# Reshaping a minibinder against DnaJ

The target was DnaJ, a molecular chaperone from Gammaproteobacteria, though the sequence used may represent only part of the protein. The site was a largely helical surface, with a short strand and several loops, that mixed hydrophobic and charged side chains.

Target sequence: MMDSTASLNRTGETNDSALEALVGRIMDACEALLRTHPEGMSELVMLRTLQGEPWYLFGTIDFSSPAALYPVHFLLFHSLYRQRERLAAESGETIDINALNIRIRPAYNAGQQEAGQHDALHAFYRDLSNHDLGESTINRMLDDFWQGITRPADDELAQACHTLAIDTPPADLATARQAFRRLAMRHHPDRGGSNEQLQALNRAMATVRHHFRGHP

The starting binder was a helical protein of 90 residues: MSEAEQAIRYLLAQLLIELMVDAHVAKQGNEDVFERFEENFEQFQELVEESGYNADKLLELFRIILSSENIAEASEDLDDFFDDDDDEEE

Structure prediction before any mutation:
């Protein structure tokens, strides 16, 4: 009887092999498509193209529903990050991965710019368990987003302006951006700054931006 | 509604998902992802303005997502938000 249970486990392993074959198909299709569009394309155009001939990937997609779109987005980006790994190993190329423009380019120019950049996003999309995030996980992401952009209290705005070394209230959003960029460059970890200082600057800029959306 | 307006609505939904993932990952203290989030939000804002949408609706869009209890509710509220541009009093 235990041997029958082992056979069911092999069937489960066969399903995992089918998933890996699907990711391989997506990786190959993405490369083929991106090489015929050297300036790149948006995620939307890529998904719509991959749905049709000759690939027939992803099935029907509801592009107007974030909840329906997330699993498709995750699978595509998982495949793109894996394709980036493959291109780096095979040809010294990389992929710029952004919803507005996805494109293949030579890595030696990006290698200096890519040092340490987006490693956390790579880890997020590489982990297939993030593809099967239930409604509770997506709600947690929405709650995190809510906490990050909650309308600032008056003392929070004053603290943000103090952190950015600008007047309270700030003159305009452009002034705050200029201050943020100057301070972020000075405190960047590549130049000996701390992650805590840079996170504080990011939170301060988020607070100021939220203020201007509520007070045009 | 034009084909361009429809494509912009789809891009907004995709960018919103990317912004949500960026914000989630950035909250774990990754400064490079904070910078990416800032750049993506600026591009999102520019795309809205170039498309003829009022930038003031960006705050309402974020409020809809923030007030929702779950993804299904957020999706329905976003669908209503996008469809209201076709039926709004203009």
């Amino acid at each position: 009887m235990m041997d029958s249970t082992a056979s069911l486990n092999r069937t489960g392993e066969t399903n995992d092999s089918a998933l890996e074959a699907l990711v391989g198909r997506i990786m190959d299709a993405c490369e083929a498509l991106l090489r015929t569009h050297p300036e790149g394309m948006s995620e939307l155009v890529m998904l719509r193209t991959l749905q049709g001939e000759p690939w027939y990937l992803f099935g029907t997609i509801d592009f107007s529903s974030p909840a329906a779109l997330y699993p498709v987005h995750f699978l595509l980006f998982h495949s793109l990050y894996r394709q980036r790994e493959r291109l780096a190993a095979e040809s010294g190329e990389t992929i710029d991965i952004n919803a507005l423009n996805i494109r293949i380019r030579p890595a030696y120019n990006a290698g200096q710019q890519e040092a340490g950049q987006h490693d956390a996003l790579h880890a997020f999309y590489r982990d297939l368990s993030n593809h099967d995030l239930g409604e509770s996980t997506i709600n947690r992401m929405l709650d995190d987003f809510w906490q990050g952009i909650t309308r600032p209290a008056d003392d929070e705005l004053a603290q943000a302006c103090h952190t950015l070394a600008i007047d309270t209230p700030p003159a305009d959003l452009a002034t705050a951006r200029q201050a943020f960029r100057r301070l972020a460059m000075r405190h960047h970890p590549d130049r000996g700054g701390s992650n805590e200082q840079l996170q504080a600057l990011n939170r301060a800029m988020a607070t100021v931006r939220h203020h201007f959306r509520g007070h045009p | 509604m034009s084909e361009a307006e429809q494509a912009i609505r789809y891009l907004l939904a995709q960018l919103l998902i990317e912004l949500m993932v960026d914000a989630h990952v950035a909250k774990q203290g990754n400064e490079d992802v904070f910078e990416r989030f800032e750049e993506n939000f600026e591009q999102f804002q520019e795309l809205v303005e170039e498309s003829g949408y009022n930038a003031d609706k960006l705050l309402e869009l974020f409020r809809i997502i923030l007030s929702s209890e779950n993804i299904a509710e957020a999706s329905e509220d976003l669908d209503d938000f996008f469809d209201d541009d076709d039926d709004e009093e203009e």

All structures and effects on binding described here were computed, and none was tested by experiment. In each round, a script made one or more replacements in the parent, meaning the best design so far, and the variant was compared with that parent.

## The middle of helix 1 and the face of helix 2

The first round tried V21W in helix 1, where the binder's valine rested against target F124 and Y125. This was expected to reduce affinity sharply. The variant could not be placed reliably on the target, perhaps because a space suited to valine had no room for an indole ring.

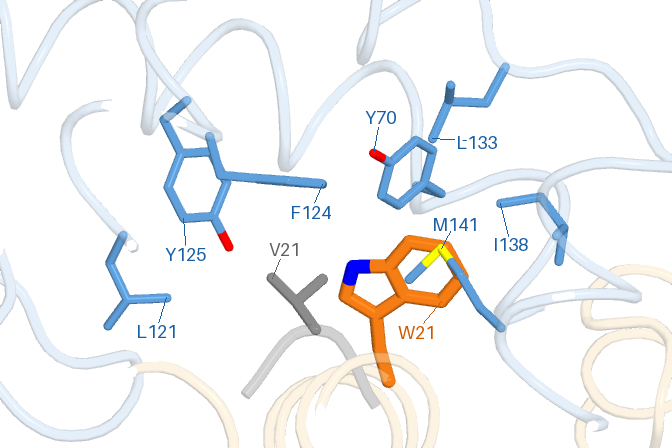
V21W near target F124 and Y125, with the old side chain in gray, the new one in orange and target residues in blue. Dashes in these pictures mark polar contacts in a single prediction; the text goes by what most predictions agree on, which may be fewer bonds.

Next came F41D in helix 2, at a phenylalanine that only grazed target R213. The prediction was for reduced affinity, and no dependable binding arrangement emerged. So faint a contact hardly explained the loss; the ring may have mattered more to the binder's own fold.

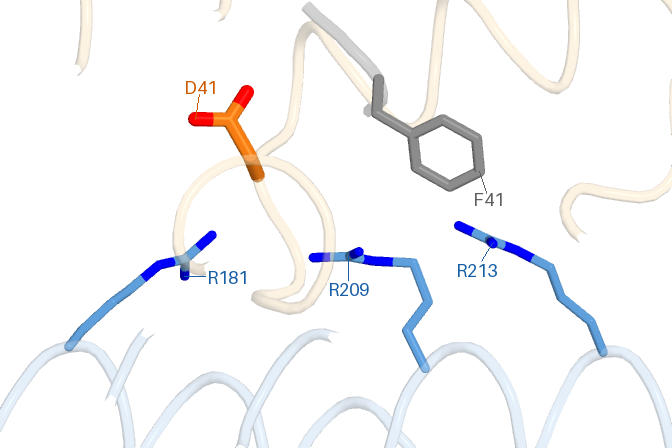
F41D with target R181, R209 and R213.

The third round combined E18R, V25S and G29D. Binder E18 lay against target A99 and hydrogen-bonded to its backbone, V25 nestled among target A120, L121 and F124, and the loop residue G29 had no lasting contact. Together they were expected to reduce affinity greatly, and the complex became uncertain. A reversed charge, a lost hydrophobic contact or a less flexible loop could each have contributed.

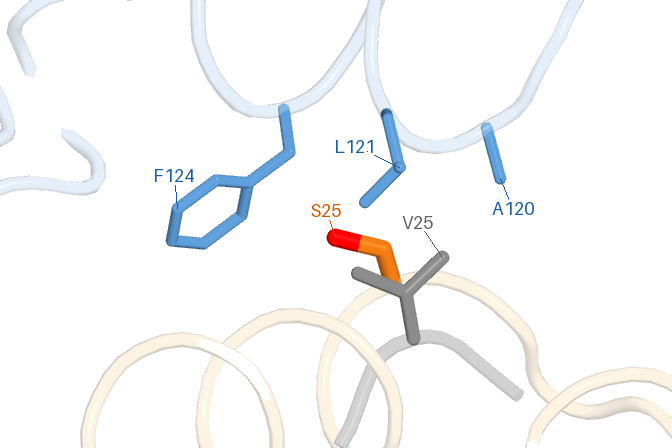
V25S beside target A120, L121 and F124.

R36W changed a helix 2 arginine that hydrogen-bonded to the backbone of target I97 and leaned on L121. Expected affinity fell steeply, with no trustworthy placement of the binder. Tryptophan probably could not reproduce the combination of a flexible stem and a hydrogen-bonding tip.

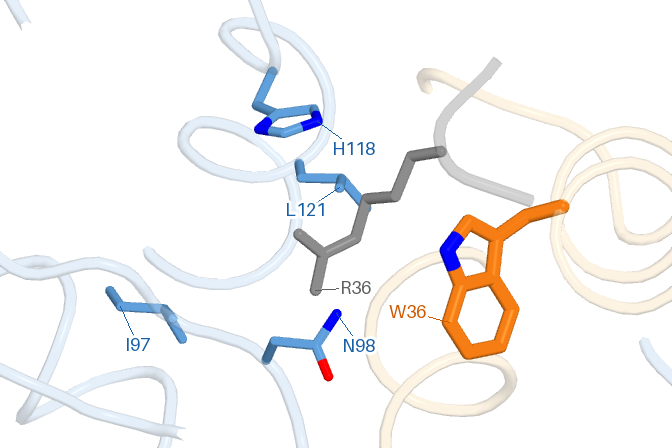
R36W with target I97, N98, H118 and L121.

Back on helix 1, H24N replaced a histidine lying against target F124 and M141. This was expected to reduce affinity, and the binding mode was left unresolved. The smaller amide may have covered those hydrophobic neighbors less well than the ring had.

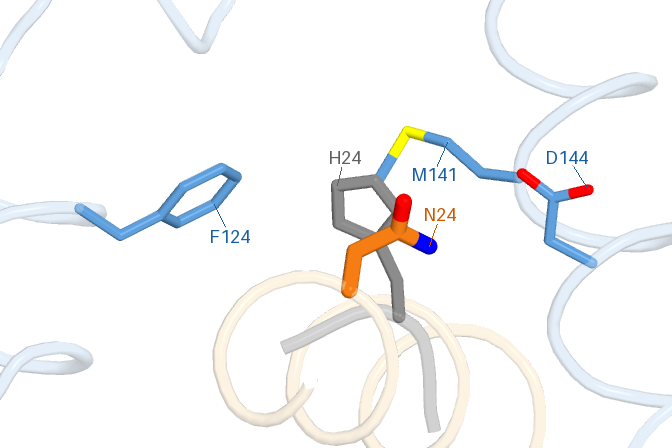
H24N near target F124, M141 and D144.

Round six paired F41W with Q45N, both in helix 2. F41 just brushed target R213, while Q45 had no regular partner. The pair lowered expected affinity and gave no convincing complex. The contacts offered little explanation, although a larger ring or asparagine's poorer fit to helices might have disturbed the fold.

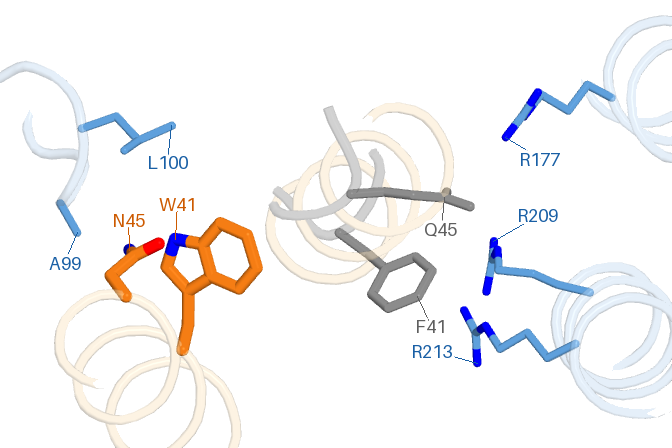
F41W and Q45N with target A99, L100, R177, R209 and R213.

I17W and R36M were then tried together. Binder I17 sat among target P66, L69, Y70 and H73, and R36 held its hydrogen bond to the I97 backbone. Reduced affinity was predicted, and the binder's position was uncertain. Tryptophan may have crowded its surroundings, and methionine could not donate that hydrogen bond, but the two effects were not separated.

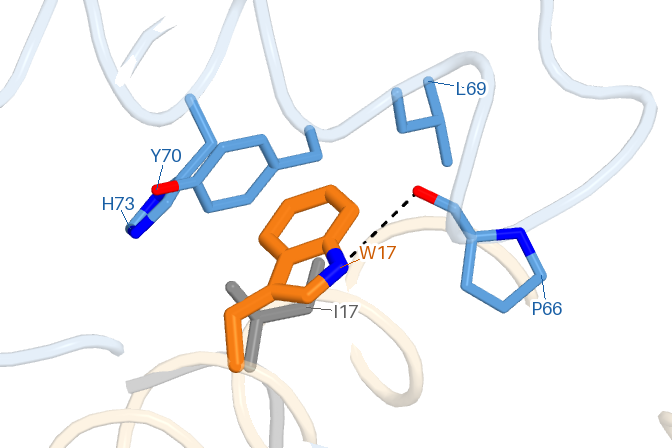
I17W among target P66, L69, Y70 and H73.

E42L altered a helix 2 glutamate with no persistent target contact. Affinity was expected to stay about the same. The binder shifted on the target, but leucine found no steady partner either, so the added hydrophobic surface apparently went unused. The starting design remained the parent.

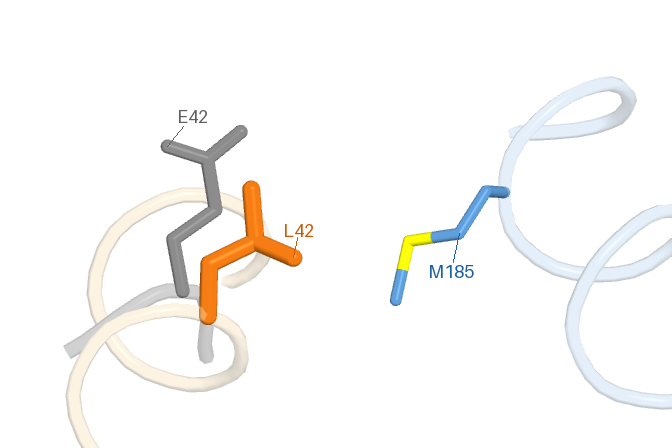
E42L in the vicinity of target M185.

## The early turns of helix 1

Round nine introduced Y10E, where the binder's tyrosine lay across target L44, R48, F63 and S64. The replacement was expected to enhance affinity, and the variant became the parent. Glutamate formed a salt bridge with R48 and still touched F63, although binder D32 lost its packing against target Q117. Pairing with the arginine's charge seemed to be worth more than the ring's broad contact.

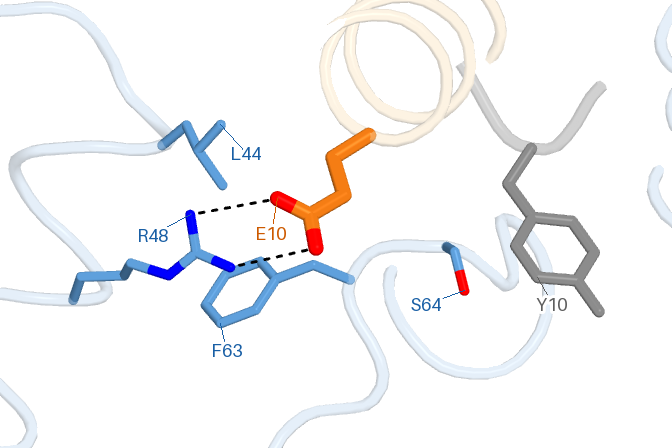
Y10E with target L44, R48, F63 and S64.

E10F then replaced that glutamate, the partner of target R48 and F63. This time the expectation was reduced affinity. Phenylalanine reached target L44, L47, F63 and L69, but the salt bridge was gone, as was a contact between binder A13 and target P66. Here too, hydrophobic packing appeared to be a poor substitute for the charge pair, and E10 stayed.

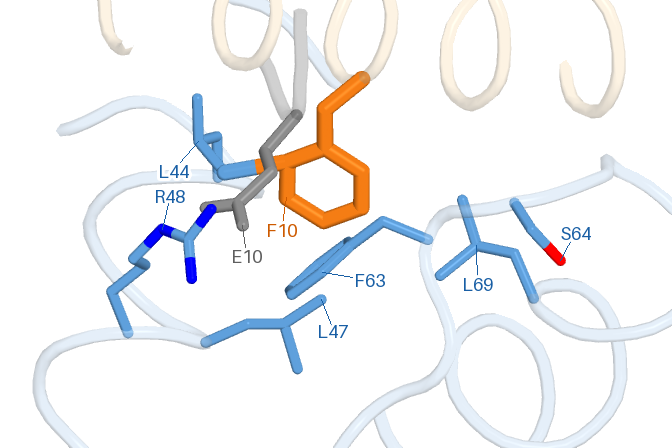
E10F with target L44, L47, R48, F63 and L69.

The next round shortened two helix 1 side chains, with L15A and E18D. Binder L15 had touched target L100, and E18 had met A99 through both packing and a hydrogen bond to its backbone. The pair was expected to enhance affinity, and both replacements were kept.

The binder moved, and A15 no longer made steady contact. D18 still touched A99, but lost the hydrogen bond and sat near the like charge of target E43. Elsewhere, binder Q14 gained a hydrogen bond to E43 and R36 gained contact with target H118. The benefit probably came from this resettling, since the local changes looked unfavorable, and neither replacement could be credited alone.

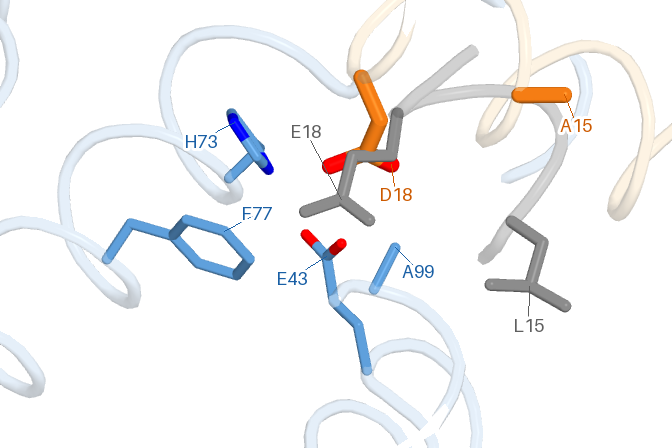
E18D and L15A with target E43, H73, F77 and A99.

## Helices 1 and 2 together

Round twelve combined E10Y, F41A and E42R. In the parent, E10 paired with target R48 and touched F63 and S64, while F41 and E42 had no stable target contacts. A large reduction in affinity was expected. Tyrosine lay against target L44, F63 and L69 without the salt bridge, and neither A41 nor R42 engaged the target. As the binder shifted, its Q14 lost contact with target L69 and its R36 lost a hydrogen bond to target N98. The result fitted a preference for glutamate at position 10, though the helix 2 replacements may have shared the blame.

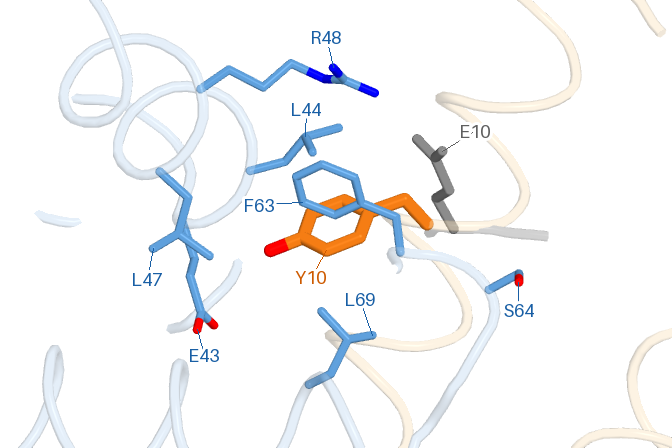
E10Y with target L44, R48, F63 and L69.

R36Y and F41K followed. Binder R36 now hydrogen-bonded to the I97 backbone and N98 of the target and rested on H118 and L121, whereas F41 remained out of steady contact. Affinity was again expected to drop greatly, and no reliable complex was obtained. Losing the arginine's hydrogen bonds was a plausible cause, as with tryptophan and methionine, but every variant that changed F41 had also fared worse.

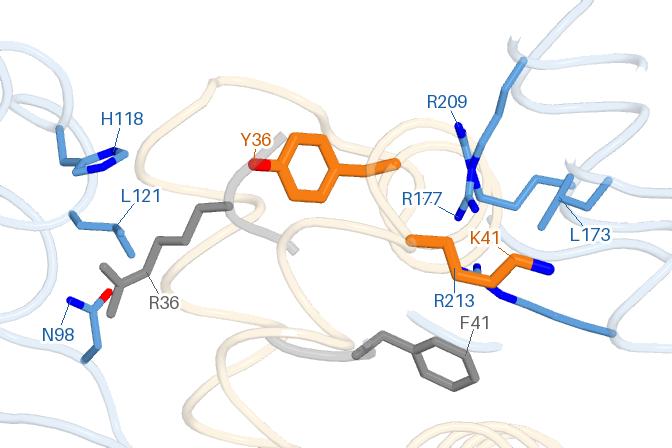
R36Y and F41K with target N98, H118, L121, R209 and R213.

Round fourteen brought together I8L, Q14L and E42D. Of the old residues, only Q14 consistently met the target, hydrogen-bonding to E43 and lying against both E43 and L69. Enhanced affinity was predicted, and all three replacements passed into the new parent.

L14 touched target E43, L44, L47, F63 and L69, while L8 and D42 had no steady partners. The binder shifted again. Its D18 escaped the close approach to target E43, touched F77 and hydrogen-bonded to the A99 backbone. Binder D32 gained contact with target H118, although R36 gave up its bond to N98. Leucine filling a hydrophobic patch was the likeliest source of the gain, but it was never tried alone.

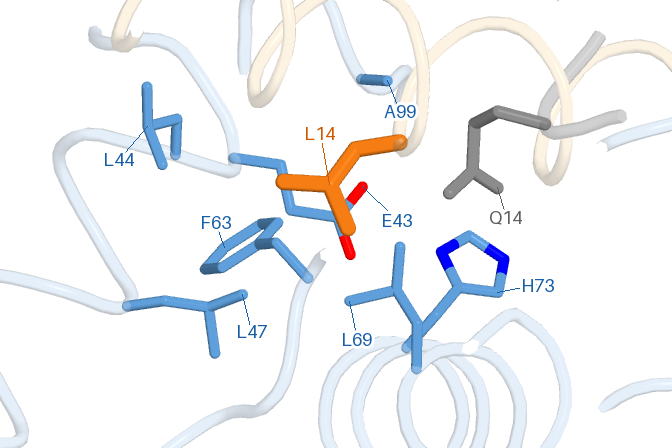
Q14L with target E43, L44, L47, F63 and L69.

## The acidic tail and the start of helix 1

E89A removed a charge from the binder's tail, at a residue with no regular target contact. Expected affinity was essentially unchanged, and the parent was retained. Alanine was equally unengaged, which probably explained the indifference, though binder V33 lost its contact with target H118.

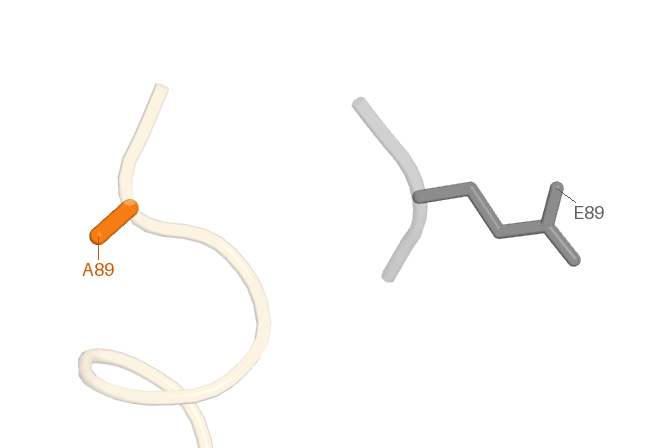
E89A, with no target residue close enough to be drawn.

A7E and L11E added two acids to helix 1. Binder A7 had skimmed target L44, and L11 had rested on L44 and L100. No clear change in affinity was expected, so neither was kept. E7 still only skimmed L44. E11 kept its L44 contact and exchanged L100 for a hydrogen bond to target S42, while binder D32 lost its packing on target H118. The gains and losses may simply have balanced.

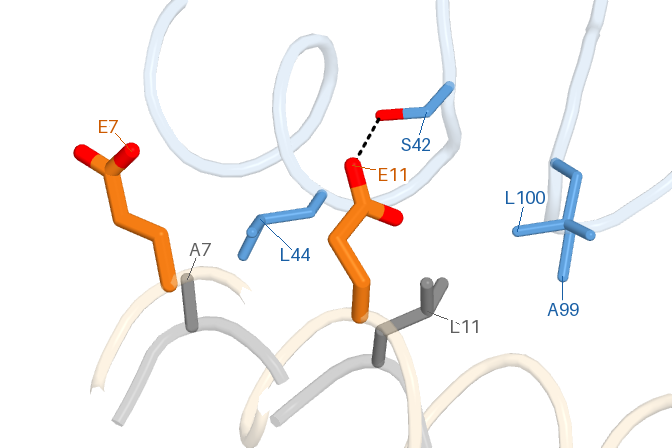
L11E and A7E with target S42, L44, A99 and L100.

## What the site favored

The best design came from round fourteen and carried I8L, Y10E, Q14L, L15A, E18D and E42D. It had a confidently modeled interface and was expected to bind far more strongly than the start.

Its sequence was: MSEAEQALRELLALALIDLMVDAHVAKQGNEDVFERFEENFDQFQELVEESGYNADKLLELFRIILSSENIAEASEDLDDFFDDDDDEEE

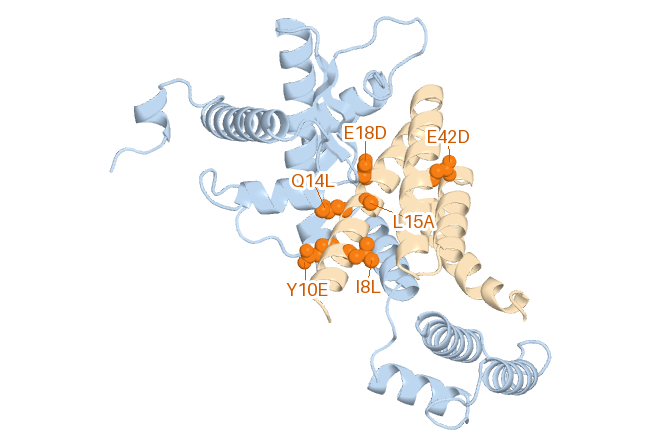
The whole final complex, with the target in pale blue, the binder in pale orange and side chains that differ from the start as orange spheres.

The predictions favored a largely hydrophobic face on helix 1, with a few well-placed acids. The clearest preference was at binder position 10, for glutamate paired with target R48 over an aromatic ring. Leucine at 14 fitted the patch around target L44, L47, F63 and L69. Alanine at 15 was favored together with aspartate at 18, which ended up bonded to the target's A99 backbone. Position 11 accepted either leucine or glutamate.

Further along, binder I17 met target L69, Y70 and H73, while V21 and V25 covered the region around target F124. Moderately sized hydrophobic side chains appeared to suit these positions, though only V21 was probed alone. Binder L16 and M20, never varied, extended the contact to target M141, L142 and F145. On helix 2, the predictions favored arginine at 36, reaching the target's I97 backbone and resting on H118 and L121.

They argued against tryptophan at 21 or 36, asparagine at 24, and replacing F41, despite its lack of steady target contact. Removing the charge at 42 or 89, away from the interface, offered no predicted gain.